# Antibody mutations against a DUF4240 domain-containing protein

The target is a DUF4240 domain-containing protein from Polyangiaceae.

Target sequence: MEDEQPFRPTDISEWFWTLIRKAGKNRETLRALLSTLSRDEIHRFHREFEDASVELQTDPFLQHIDEDESEDGVEDIANWVVSQGFEVYQDVWDHPSHIPPHVDVGNREDLYGIAGEVYAARFSQSIGEHEEEDDEENDDDDD

Starting antibody Fv, numbered sequentially along each chain: VH: EVKLHQSGAELVNPGASVKISCKAPGYTYIFSLYEWVKQRPGHGLEWIGEIITSTGLTNYNEKFKDKATFTADTSSNTAYMQLSSLTSDDSAVYYCAKEDFHYWGQGTTVTVSS VL: DIELTQSPSSMYASLGERVTITCKASQDVKKYLNWFQQKPGKSPKTLIYHARNLADGVPSRFSGSGSGQDYSLIISSLEFEDMGIYYCLQYNGLPSTFGGGTKLELK

All structures and effects here come from comparing computed predictions, not from measurements.

## Heavy-chain Y29L and light-chain Y32I

Do these mutations raise, lower or preserve predicted binding? They lower it sharply against the template, the best design so far. In CDR-H1, Y29 packs against target W15, E41 and R44 and hydrogen-bonds to R44; in CDR-L1, Y32 meets target R21 and E87. The variant has no reliable modelled placement, and either lost ring could be responsible.

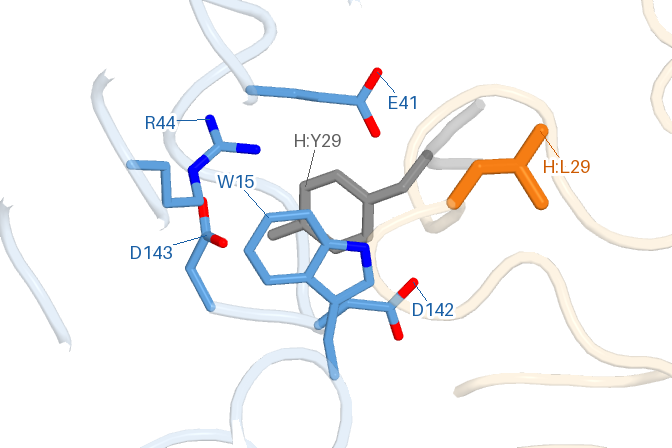
Heavy-chain Y29L overlaid on the template pose near target W15, E41 and R44, with the old side chain gray, the new orange and target residues blue. These views use one predicted model apiece and draw its polar contacts as dashes; only those that persist from model to model count as bonds in the text.

## Heavy-chain Y29H and D100Y

Is predicted binding increased, decreased or unchanged? Greatly decreased, with no dependable pose. Histidine shrinks the ring at 29, while tyrosine removes the charge that pairs D100, in CDR-H3, with target R21. Their effects cannot be separated.

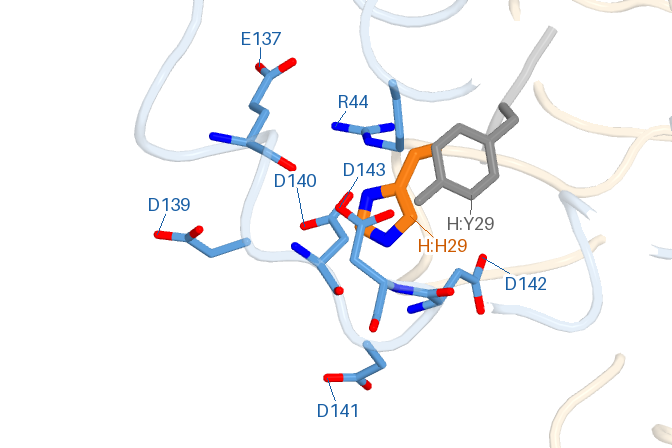
Heavy-chain Y29H overlaid on the template pose near target R44 and the acidic tail.

## Heavy-chain F31K

Does this CDR-H1 mutation compromise predicted recognition? Yes, severely, and the complex becomes uncertain. F31 nestles against target W15, T18, L19 and L37. This largely hydrophobic patch probably cannot accommodate a charged lysine.

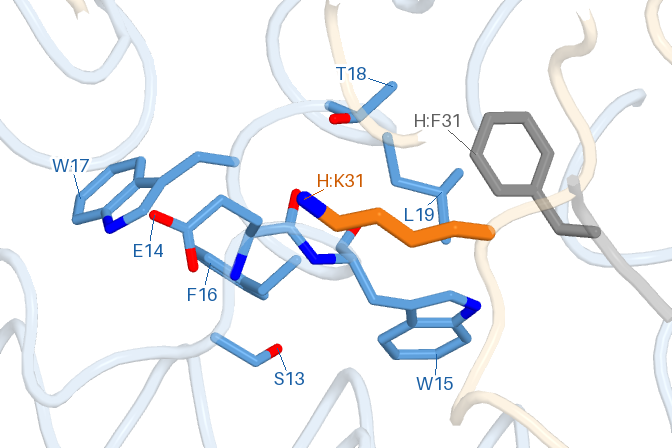
Heavy-chain F31K overlaid on the template pose near target W15, T18 and L19.

## Heavy-chain Y29R and light-chain Y91F

Does modelled binding rise, fall or hold? It roughly holds, so the template stays. R29 keeps the contact with target W15 but loses the hydrogen bond to R44, now a like-charged neighbor. In CDR-L3, F91 retains tyrosine's packing and backbone hydrogen bond with target R21, suggesting the hydroxyl is dispensable.

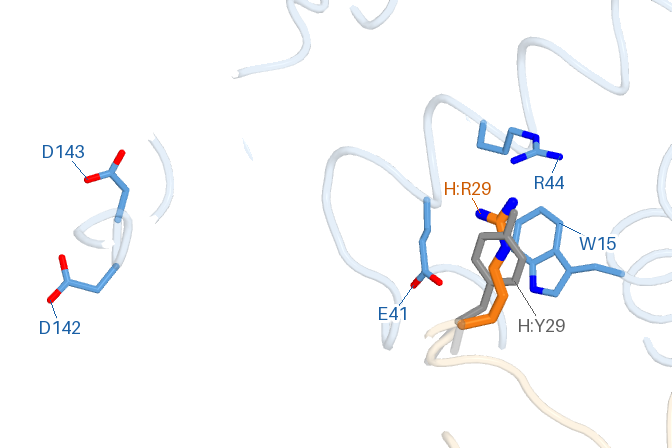
Heavy-chain Y29R near target W15, E41 and R44.

## Heavy-chain Y29P and I30L, light-chain N53W

How is predicted binding affected? It is essentially unchanged, and the template stays. P29 keeps only target W15, while L30 reproduces isoleucine's contacts with target L37, S38 and E41. In CDR-L2, W53 retains asparagine's contacts with target T10, F86 and Q90 and adds R8 and P9. Gains and losses may cancel.

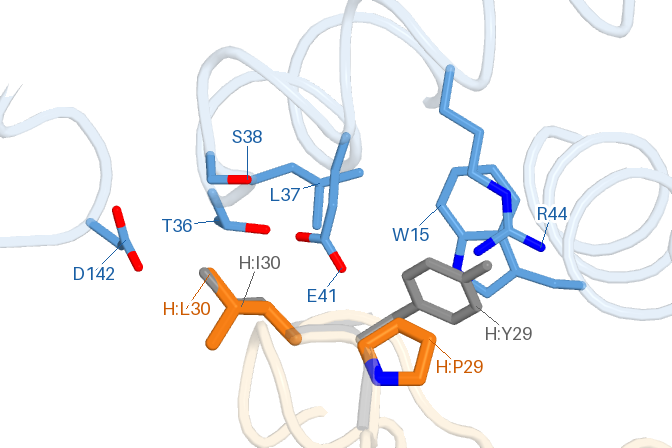
Heavy-chain Y29P and I30L near target W15, L37, S38, E41 and R44.

## Heavy-chain E50R and light-chain Y32F

Is recognition expected to suffer? Yes, badly, with no credible pose. E50, in CDR-H2, forms a salt bridge with target K22, which arginine would probably repel. Light-chain position 32 loses only a hydroxyl, though that may also contribute.

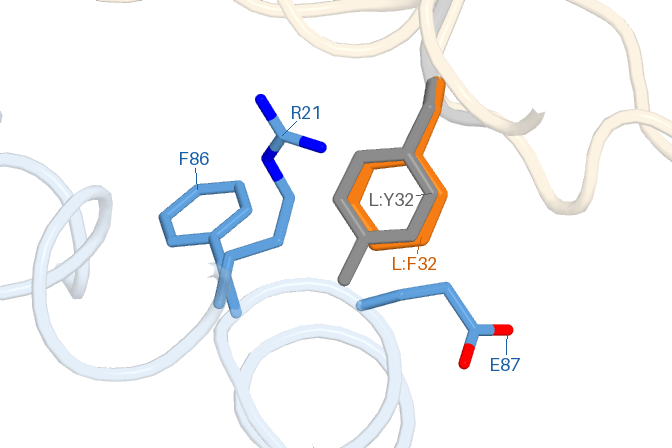
Light-chain Y32F overlaid on the template pose near target R21, F86 and E87.

## Heavy-chain E99Y and light-chain H50Y

Do these tyrosines raise, lower or preserve predicted binding? They lower it steeply, leaving the placement unresolved. E99, in CDR-H3, only grazes target E14, W15 and T18; H50, in CDR-L2, rests on target F86. Larger side chains might crowd either site, but the contacts do not establish a cause.

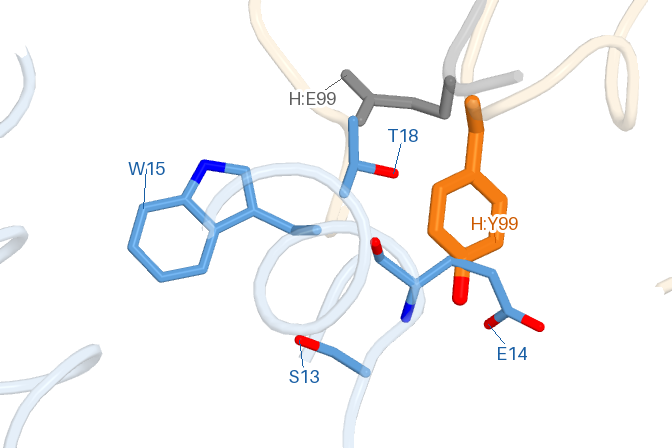
Heavy-chain E99Y overlaid on the template pose near target E14, W15 and T18.

## Heavy-chain I30S and light-chain Y91R

Is computed binding increased, decreased or unchanged? Decreased. S30 adds a hydrogen bond to target E41 but stops packing against S38 and E41, and heavy-chain F31 loses target L37. R91 gives up tyrosine's contacts with target R21 and brings a positive charge beside it. Both lost packing and repulsion plausibly matter.

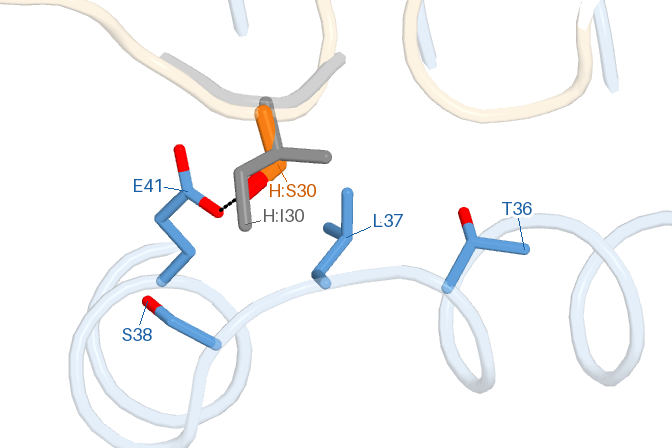
Heavy-chain I30S near target L37, S38 and E41.

## Heavy-chain I30R

Does this mutation compromise predicted recognition? No, recognition improves, and the variant becomes the template. R30 keeps target L37 and S38 and the backbone hydrogen bond to E41, though it no longer packs on E41. Heavy-chain T55 gains contact with target T36. Arginine may suit this acidic target by combining a long packing surface with positive charge, although no salt bridge appears.

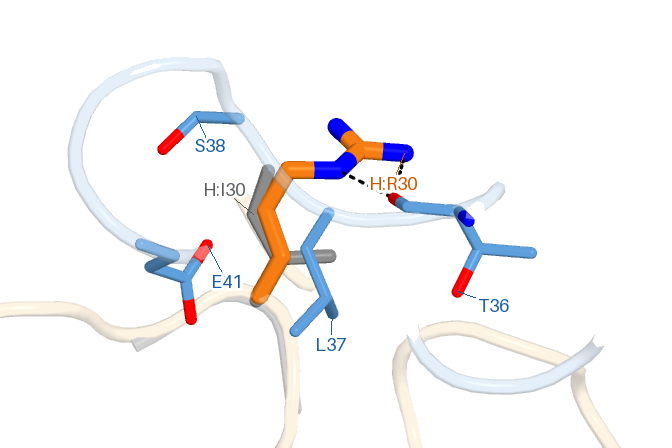
Heavy-chain I30R near target T36, L37, S38 and E41.

## Heavy-chain Y29N, I52E and H102N

Does predicted binding rise, fall or hold? It falls far below the new template, without a trustworthy pose. Two rings disappear, including H102 of CDR-H3, which lies against target E14. In CDR-H2, a charge replaces the isoleucine touching target K22 and L33. Any of these could cost packing.

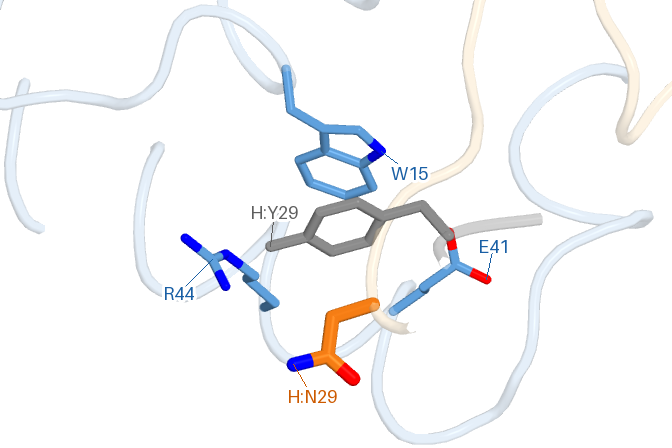
Heavy-chain Y29N overlaid on the template pose near target W15, E41 and R44.

## Heavy-chain L33A, T55I and D100S

What happens to modelled binding? It decreases greatly, and the antibody shifts. In CDR-H1, leucine packs against target T18 and K22, whereas alanine merely brushes T18. S100 keeps a hydrogen bond to T18 but loses the salt bridge to target R21. In CDR-H2, I55 adds target L33 alongside T36, apparently too little compensation.

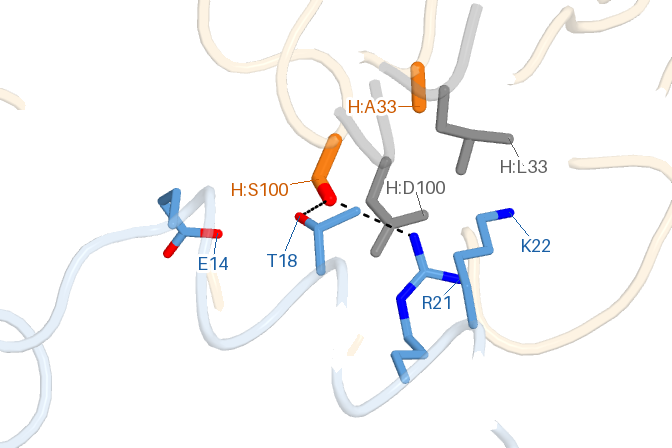
Heavy-chain L33A and D100S near target T18, R21 and K22.

## Heavy-chain F31Y, E50R and E99D

Is predicted recognition compromised? Yes, heavily, and no convincing complex emerges. Y31 brings a hydroxyl to the hydrophobic patch, R50 again reverses the charge facing target K22, and D99 shortens a marginal contact. The first two are likelier causes, though neither is isolated.

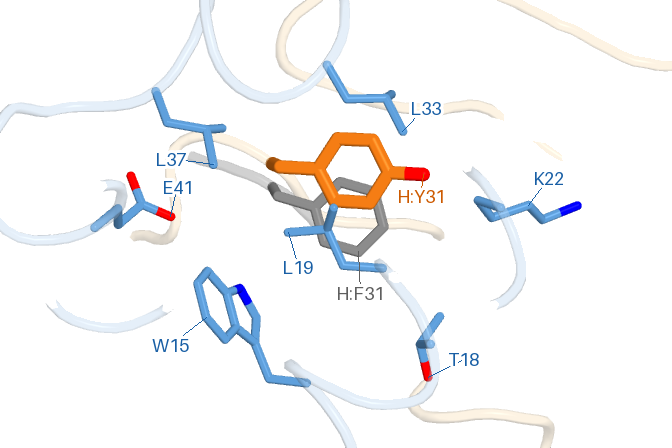
Heavy-chain F31Y overlaid on the template pose near target W15, L19 and L37.

## Heavy-chain Y29I, F31I and T55G

Do these mutations raise, lower or preserve expected binding? They lower it markedly, and the pose is uncertain. Both rings against target W15 go, as does the side chain touching target T36. Hydrophobicity alone may be insufficient at 31, but the accompanying mutations cloud that inference.

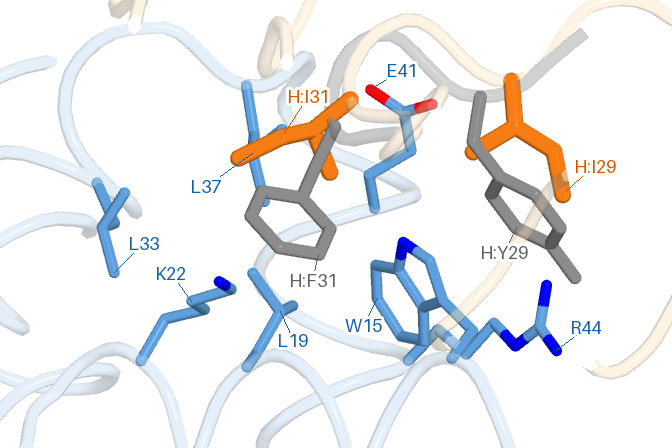
Heavy-chain Y29I and F31I near target W15, L19, L37 and R44.

## Light-chain K31G and Y91F

Is predicted binding increased, decreased or unchanged? Increased, making this the template. In CDR-L1, glycine nearly abandons lysine's contact with target E87, while light-chain H50 gains packing and a hydrogen bond there. F91 still holds target R21. Removing lysine may make room for H50, though neither mutation is tested alone.

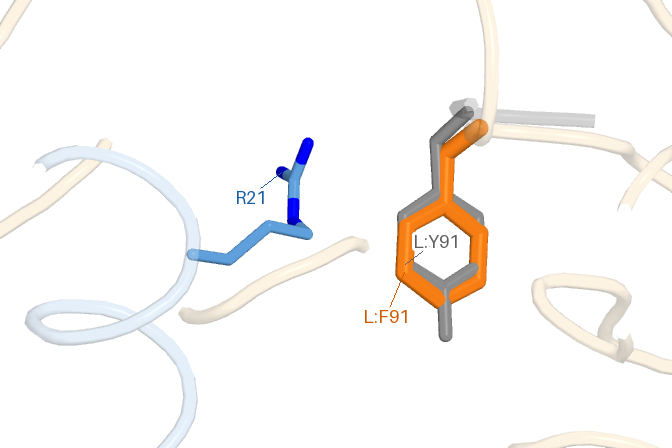
Light-chain Y91F beside target R21.

## Heavy-chain Y29R and E99D, light-chain A55K

Do these mutations compromise modelled recognition? No, it improves, and all three enter the template. R29 packs against target W15, E41 and R44, despite sharing R44's charge. D99 only skims target T18, and CDR-L2 position 55 makes no steady contact before or after.

Elsewhere, heavy-chain Y103 gains a hydrogen bond to target E14 and D100 loses one to T18, while light-chain Y49 and N53 each lose a contact. These mixed changes do not clearly explain the gain, though added positive charge may suit the acidic target.

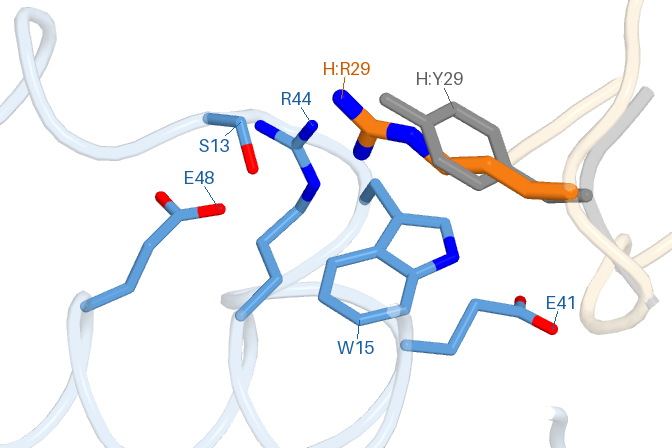
Heavy-chain Y29R near target W15, E41 and R44.

## Light-chain G31P and F91Y

Does predicted binding rise, fall or hold? It falls sharply, so the template stays. P31 packs against target E87, but light-chain H50 loses its hydrogen bond there, and heavy-chain Y103 loses packing on target E14. Y91 keeps the same contacts with target R21 and served in earlier templates, making rigid proline the likelier cause.

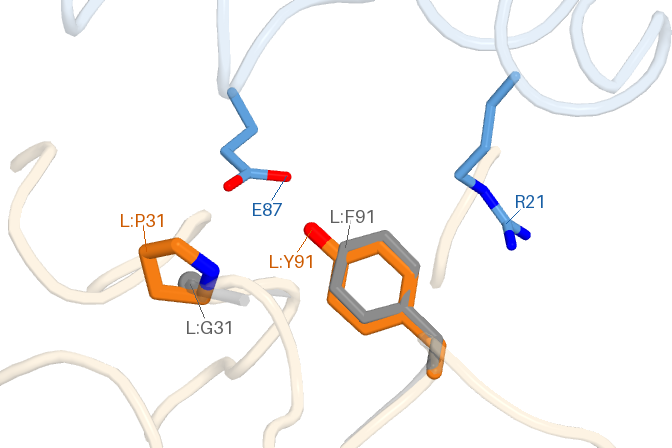
Light-chain G31P and F91Y near target E87 and R21.

## The resulting design

The best design carries heavy-chain Y29R, I30R and E99D with light-chain K31G, A55K and Y91F. It is predicted to bind far better than the starting antibody, with a confidently modelled interface.

Final sequence: VH: EVKLHQSGAELVNPGASVKISCKAPGYTRRFSLYEWVKQRPGHGLEWIGEIITSTGLTNYNEKFKDKATFTADTSSNTAYMQLSSLTSDDSAVYYCAKDDFHYWGQGTTVTVSS VL: DIELTQSPSSMYASLGERVTITCKASQDVKGYLNWFQQKPGKSPKTLIYHARNLKDGVPSRFSGSGSGQDYSLIISSLEFEDMGIYYCLQFNGLPSTFGGGTKLELK

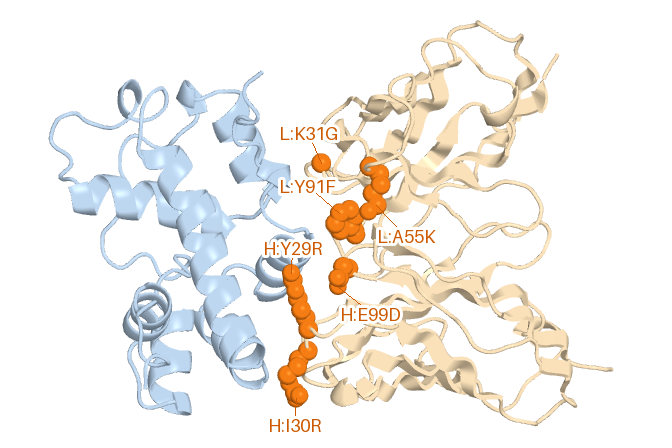
The final complex, with the target pale blue, the antibody pale orange and mutated side chains as orange spheres.

## What this target wants

On the heavy chain, the predictions favor phenylalanine at 31 against target W15, T18, L19 and L37, and arginine at 30 along L37 and S38. Each is supported by a single-mutation comparison. Combined mutations suggest keeping acidic E50 and D100 opposite target K22 and R21, with hydrophobic L33 and I52 packing nearby. Position 29 accepts tyrosine, arginine or proline in some combinations, each touching target W15.

On the light chain, the predictions favor aromatic residues at 32 and 91 around target R21, and glycine at 31 with H50 reaching target E87. R52 and N53 complete this side, pairing with target D94 and Q90.

The models argue against lysine in the hydrophobic patch and, less directly, against arginine at heavy-chain 50 or light-chain 91, loss of the acid at heavy-chain 100, and proline at light-chain 31. Positive charge appears useful only where local packing and existing salt bridges survive.